Redesigning a minibinder against a Rhodopirellula endonuclease domain

The target, from a Rhodopirellula PD(D/E)XK endonuclease domain-containing protein: MKPNKQITGNVGMYYACFQLSKLGLNVLPTSRNARGADIIVYNEEQTKFSTVQVKAMTKLTNISLGKSTDLVQCDWWVVVMNVYEQPFAHVLTRSEVIDSAKLYSDCHWAQGKALATSHTLNAWERISECLVT

The starting binder, a 92-residue helical miniprotein: MSKVEEILKAKKELRKIAEKIAKKLIKEKPKTNQELFDVALEANELLTDEIWELFGIKDIEEWWEIQDKSPKVEKLFYALNEMIADEVYKNQ

Modelled complex:
């Protein structure tokens, strides 16, 4: 049985928080998506911050970005897969999401195939490495 | 018959599926741009689930291969997603 999308998104967000916290980062979860970033993550010294958008998906198909890529604002996208089983994630920079996109009709579509690589798979350290002073 | 041919012959059925998905998502009453974006992601997942079930698609790599082999299937999939998004937008 699959809960509604709000609960599913929250499971994905808490999974990302768990993984980032394990790296020794300060992790500030926000409310769900309605406020921009899902997570604000920062170093111990509080001198470097990153914003993280979390998407929980069962299949990393192509993802609509809309008519403009302006909604891709966070430093990172984390796509959490299999949230109710053995979860894993693809850790993606903003530029990787935008650069993967193809224009079909009037909409930009991030290409899951281009994003779901061994480089991005469970690559939580990509985020922590950007926060080192 | 290949899965590509089966999908392309099922356009009318797939449009009916997309309409059912749109009706479901309209009930969520999305208002903000972020909420509309989240609904578009849910639509994509629901439509993909239906297509995989209907045509016996086993995994994401097979789905990518079908789209690589057939720009027509790829275009149909995007058109169905856009139809759902447009219908949800009209009814917000």
């Amino acid at each position: 049985m699959k809960p509604n999308k709000q609960i599913t998104g929250n499971v994905g967000m808490y999974y990302a928080c768990f993984q980032l916290s394990k790296l020794g980062l300060n992790v500030l979860p926000t409310s769900r998506n309605a406020r921009g970033a899902d997570i604000i993550v920062y170093n111990e010294e509080q001198t470097k911050f990153s914003t993280v958008q979390v998407k929980a998906m069962t299949k990393l198909t192509n993802i609509s970005l809309g008519k403009s890529t302006d909604l891709v604002q966070c430093d990172w996208w984390v796509v959490v897969m299999n949230v109710y089983e053995q979860p894993f994630a693809h850790v993606l920079t903003r530029s990787e999401v935008i650069d993967s996109a193809k224009l079909y009709s009037d909409c930009h579509w991030a290409q899951g195939k281009a994003l779901a690589t061994s480089h991005t798979l469970n690559a939580w350290e990509r985020i922590s490495e950007c926060l080192v002073t | 018959m290949s899965k590509v041919e089966e999908i392309l012959k099922a356009k009318k059925e797939l449009r009916k599926i997309a309409e059912k998905i749109a009706k479901k998502l309209i009930k969520e009453k999305p208002k903000t741009n972020q909420e509309l974006f989240d609904v578009a992601l849910e639509a994509n997942e629901l439509l993909t689930d239906e297509i995989w079930e209907l045509f016996g698609i086993k995994d994401i790599e097979e789905w990518w291969e079908i789209q690589d082999k057939s720009p027509k299937v790829e275009k149909l999939f995007y058109a169905l997603n856009e139809m759902i998004a447009d219908e949800v937008y009209k009814n917000q």

The binder's helix 2 lies along the target's K55 to I63 stretch, near target K5 and R32. Helix 3 reaches target K113, and helix 4 faces the target strands bearing Y104 and W109. All complexes here are models, and all outcomes are predictions rather than measurements. Each mutant is made from, and compared with, the best design so far, the incumbent. Residues are the binder's unless marked as the target's.

1. D38→L, W52→Y and Y78→D are predicted to destabilize the complex severely. No reliable pose emerges, leaving the new contacts unknown. D38 had paired with target R32 and K55, W52 lay against target K59, and Y78 against target Y104 and W109. Losing a charge partner or an aromatic ring could each be costly.

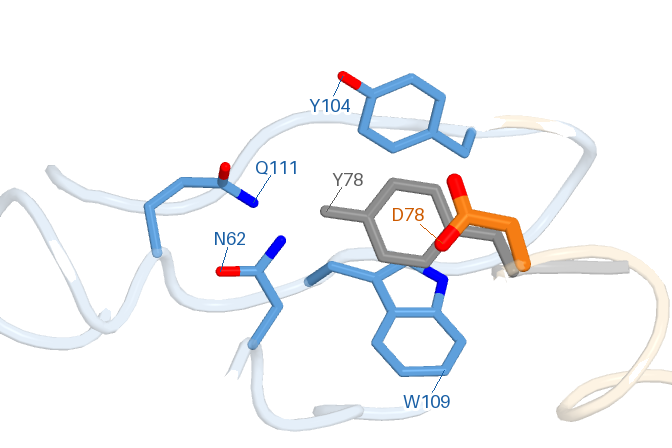
Y78→D laid onto the earlier pose near target N62, Y104, W109 and Q111, with the old side chain gray, the new orange and target residues blue. Only one of the repeated predictions is pictured each time, with dashes for its possible hydrogen bonds; the description keeps to bonds found in a majority of the models.

2. With E74→D, N81→Q and Y89→E, the modelled interface improves greatly. On helix 4, E74 only grazed the target, whereas D74 forms a salt bridge with target K102. Q81 still rests on target W109 and adds a hydrogen bond to target N62. Position 89 makes no lasting contact either way. The new polar links plausibly explain the gain, and this mutant becomes the incumbent.

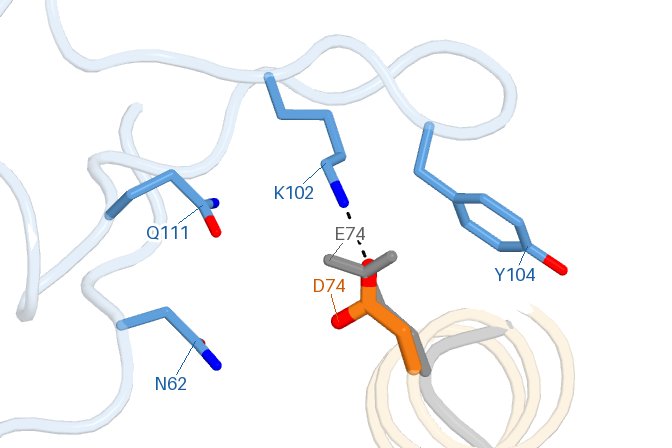
E74→D beside target N62, K102, Y104 and Q111.

3. L41→F with D74→I is expected to give a much weaker binder. In helix 2, L41 touched target M57, and phenylalanine also reaches target K55 and I63. Isoleucine, however, is uncharged and forfeits the bridge to target K102, a possible cause. Both swaps are dropped.

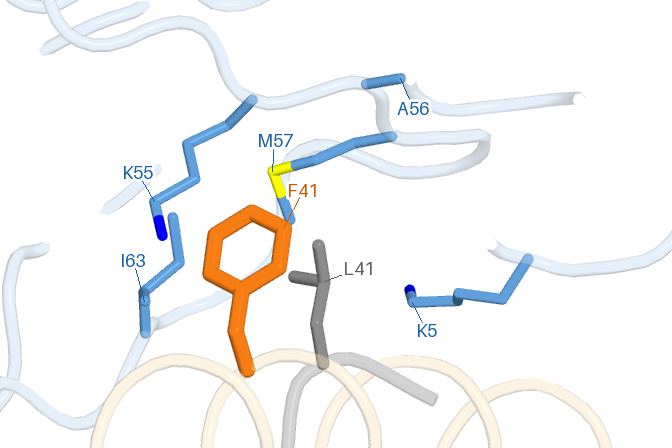
L41→F among target K55, M57 and I63.

4. The modelled interface deteriorates sharply with W64→M and A79→G, and no dependable pose remains. W64 had hydrogen-bonded to the backbone of target L60 and covered target G112, K113 and A116. Methionine has neither its ring nor its NH donor. Glycine removes the methyl that touched target Y104 and may loosen helix 4.

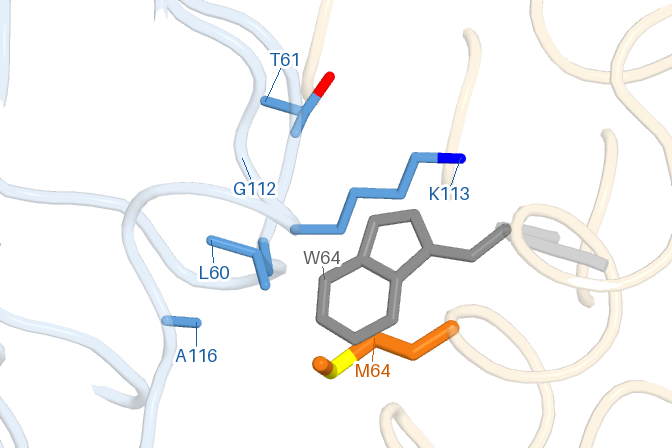
W64→M near target L60, G112, K113 and A116.

5. E28→Q, E42→D and Y78→E are predicted to destabilize the complex greatly. Both original glutamates paired with target K5; one is now neutral, the other shorter. Position 78 gives up the ring that met target N62, K102, Y104 and W109. With no trustworthy pose, these remain only candidate explanations.

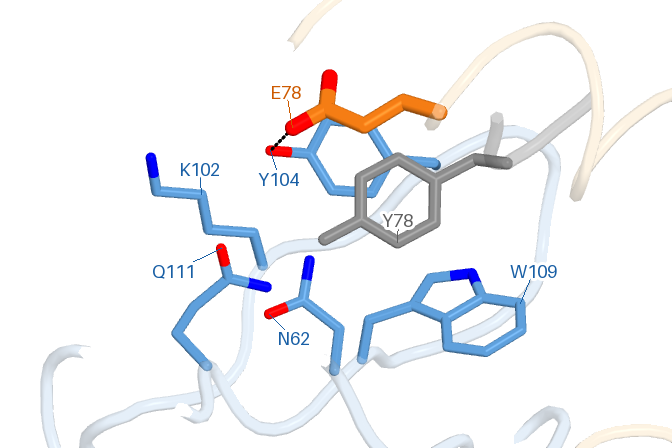
Y78→E near target N62, K102, Y104 and W109.

6. A far weaker binder is expected from F77→K and Y78→T. The model cannot place it with confidence. F77 had rested on target T61, next to the broad contact made by Y78. A flexible cation and a short threonine probably cannot replace two adjacent rings.

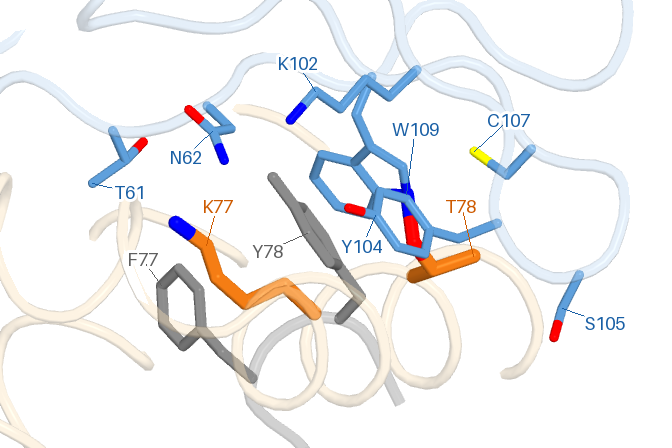
F77→K and Y78→T near target T61, N62, Y104 and W109.

7. Under Q34→F, W52→F and I60→D, the modelled interface deteriorates badly. Q34 had only brushed the loop around target R32, while W52 met target K59 and I60 met target T61. Putting charge at a hydrophobic contact is one suspect, but without a credible pose the cause stays open.

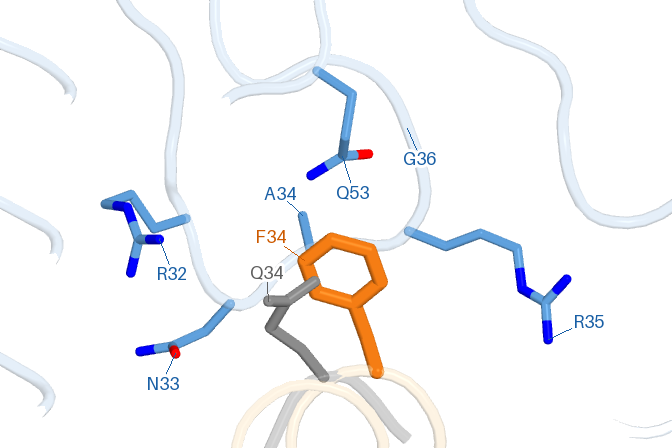
Q34→F beside target R32, N33 and A34.

8. L41→M plus K75→Q is predicted to destabilize the complex considerably. Methionine keeps target M57 and adds target I63, but Q75 loses the lysine's contact with target Y104. Nearby, A79 also leaves that ring and F77 leaves target T61, suggesting that helix 4 sits less snugly.

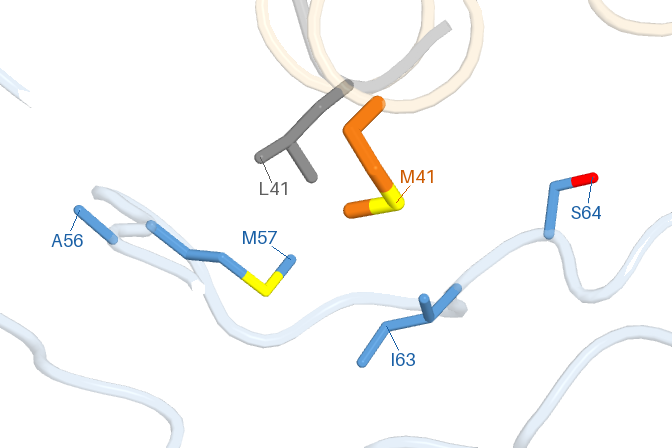
L41→M near target M57 and I63.

9. The mutant with L41→F and E45→D is expected to be a much weaker binder. F41 spreads across target K55, M57, I63 and W77, and the shorter D45 still hydrogen-bonds to target T58. Farther off, the links from N44 to target N62 and from D74 to target K102 vanish. Extra bulk may shift the binder, so more local contact need not help.

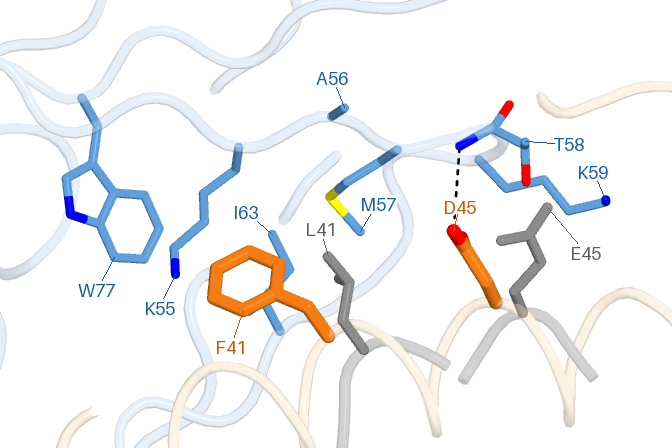
L41→F and E45→D near target K55, M57, T58 and I63.

10. F37→E, E82→Y and A85→K are predicted to stabilize the complex. F37 had become marginal, while E37 pairs with target K55. E82 sat uncomfortably near the like charge of target D106; tyrosine hydrogen-bonds to it and lies across target Y104 to C107 and W109. K85 reaches target S64, C107 and W109, where alanine made no steady contact. Each could contribute, and all enter the incumbent.

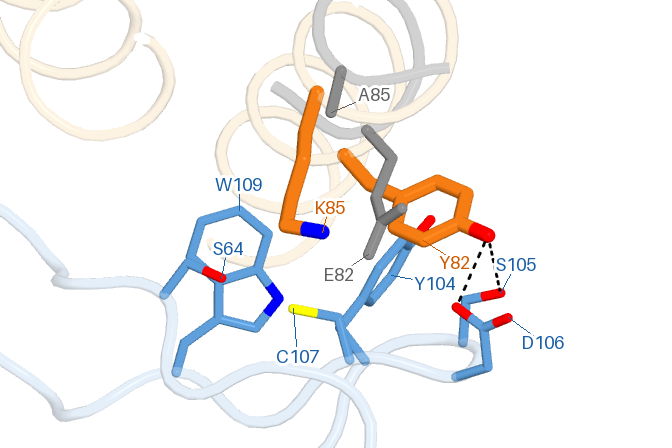
E82→Y and A85→K against target S64, Y104, D106, C107 and W109.

11. With Y78→F and Y82→F, the modelled interface deteriorates steeply. The rings keep most of their packing, but the hydrogen bonds from Y78 to target N62 and from Y82 to target D106 disappear. Only two hydroxyls have been removed, so at least one appears important.

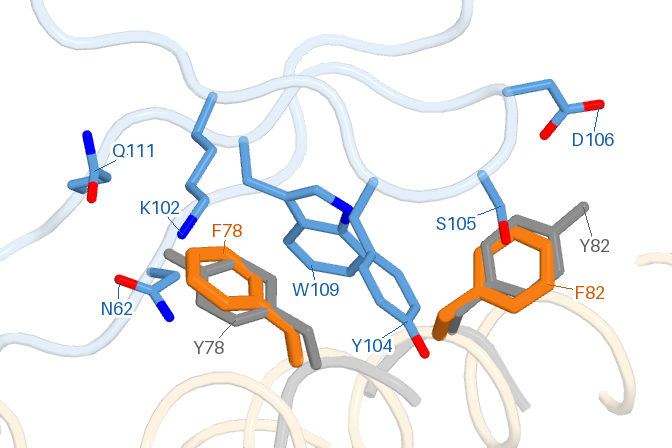
Y78→F and Y82→F near target N62, Y104, D106 and W109.

12. Q34→N, L41→Y and E45→L are expected to make a far weaker binder. The shorter N34 loses target R32 and the backbone bond to target A34. Y41 holds no steady contact, whereas leucine met target K5 and M57. L45 touches target K59 but cannot reproduce the glutamate's salt bridge to target K5 or its bond to the target T58 backbone.

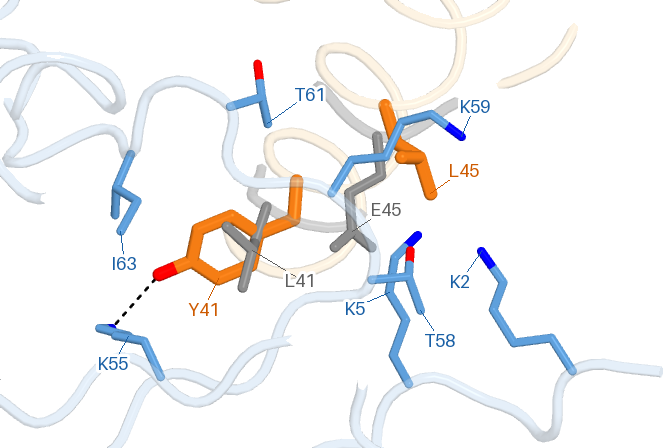
L41→Y and E45→L near target K5, T58 and K59.

13. Together, L41→M, I60→V and Y82→L are predicted to destabilize the complex. M41 exchanges target K5 for target I63, and position 60 remains peripheral. L82 retains only target W109, giving up the tyrosine's wide coverage and its bond to target D106, which seems the likeliest cost.

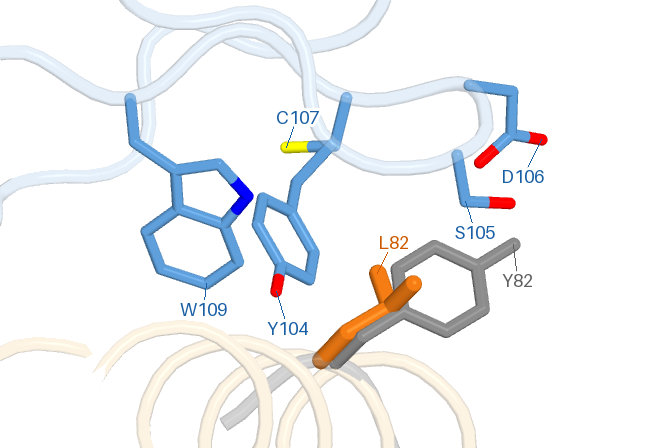
Y82→L beside target Y104, D106, C107 and W109.

14. A marked deterioration of the modelled interface follows D68→E, A79→L and Q81→R. E68 preserves the salt bridge with target K113. Though larger than alanine, L79 loses target Y104, and R81 keeps target W109 but drops the hydrogen bond to target N62. This face of helix 4 may have little spare room.

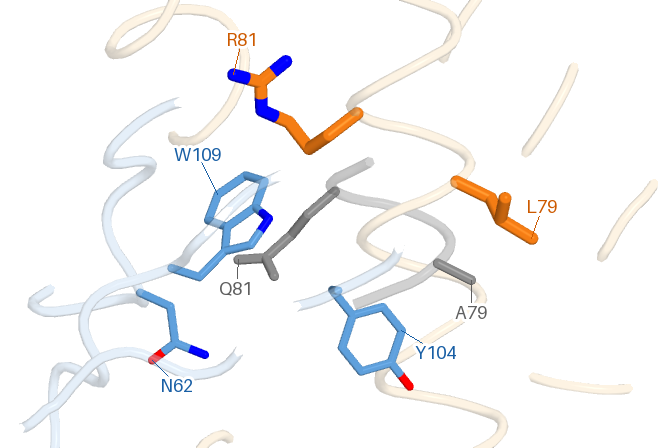
A79→L and Q81→R near target N62, Y104 and W109.

15. D38→S and E45→K are predicted to destabilize the complex strongly. Serine touches target K5 but abandons the salt bridge to target R32. The charge reversal at 45 breaks the bridge to target K5 and puts lysine near target K2. This basic patch appears to want acidic partners.

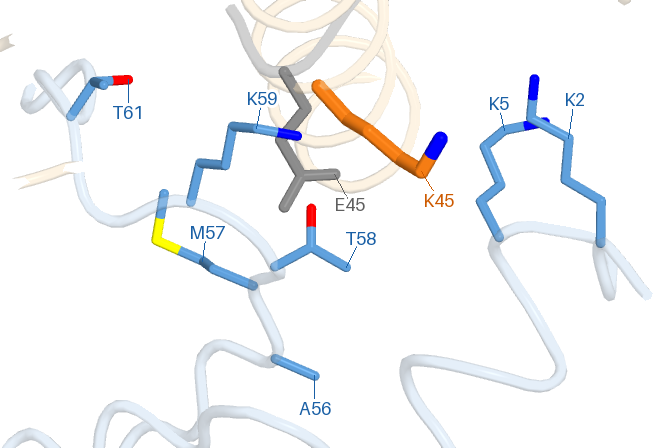
E45→K near target K2, K5 and T58.

16. W52→M with D86→K is expected to yield a stronger binder. Methionine lies against target K59, as tryptophan did. D86 had no lasting partner, but K86 forms a salt bridge with target D106, despite approaching target K67. That pairing may drive the gain, even though E37 loses its bridge to target K55. Both swaps join the incumbent.

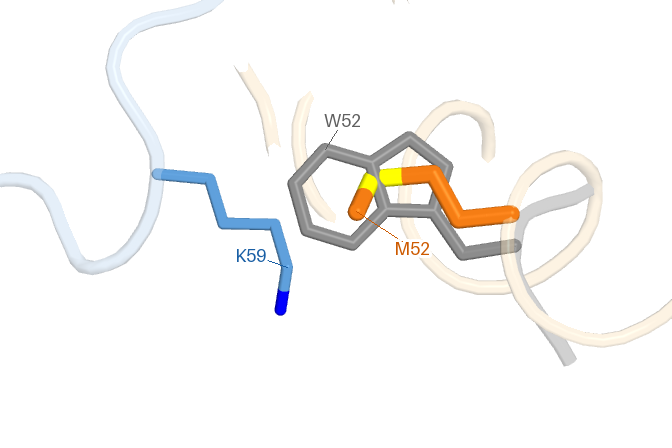
W52→M against target K59.

17. The modelled interface deteriorates heavily with E37→K, Y78→F and Y82→Q. K37 loses the glutamate's hydrogen bond to target S64. F78 packs well but cannot hydrogen-bond to target N62. Q82 still bonds to target D106 yet sheds all the tyrosine's packing, hinting that a polar tip alone is insufficient.

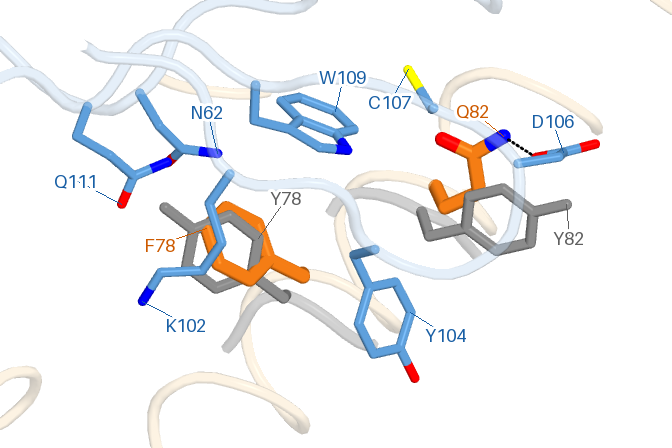
Y78→F and Y82→Q near target N62, Y104, D106 and W109.

Mutant 16 is the best design overall and is expected to be a far stronger binder than the start. It carries F37→E, W52→M, E74→D, N81→Q, E82→Y, A85→K, D86→K and Y89→E.

Its sequence: MSKVEEILKAKKELRKIAEKIAKKLIKEKPKTNQELEDVALEANELLTDEIMELFGIKDIEEWWEIQDKSPKVDKLFYALQYMIKKEVEKNQ

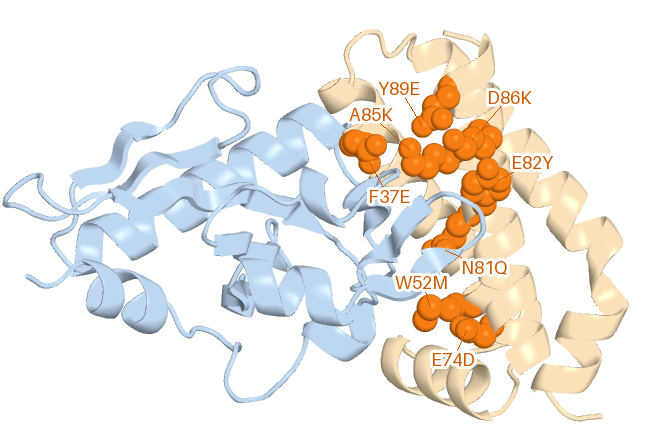
The final complex, target pale blue and binder pale orange, with side chains that differ from the start as orange spheres.

Because swaps always came in groups, preferences at single positions are inferences. The predictions favor tyrosines at 78 and 82, with rings against target Y104 and W109 and hydroxyls available to target N62 and D106. Around them, they favor a small A79, a hydrogen-bonding Q81 and a long K85. Elsewhere they favor W64 by target L60 and K113, leucine at 41 against target M57, and a hydrophobic side chain such as methionine at 52. Charges are best matched locally: acids at 38, 45, 68 and 74 for target R32, K5, K113 and K102, and lysine at 86 for target D106. The models argue against removing the tyrosines' rings or hydroxyls, replacing L41 with an aromatic residue or methionine, and neutralizing or reversing the acids that face the target's basic residues.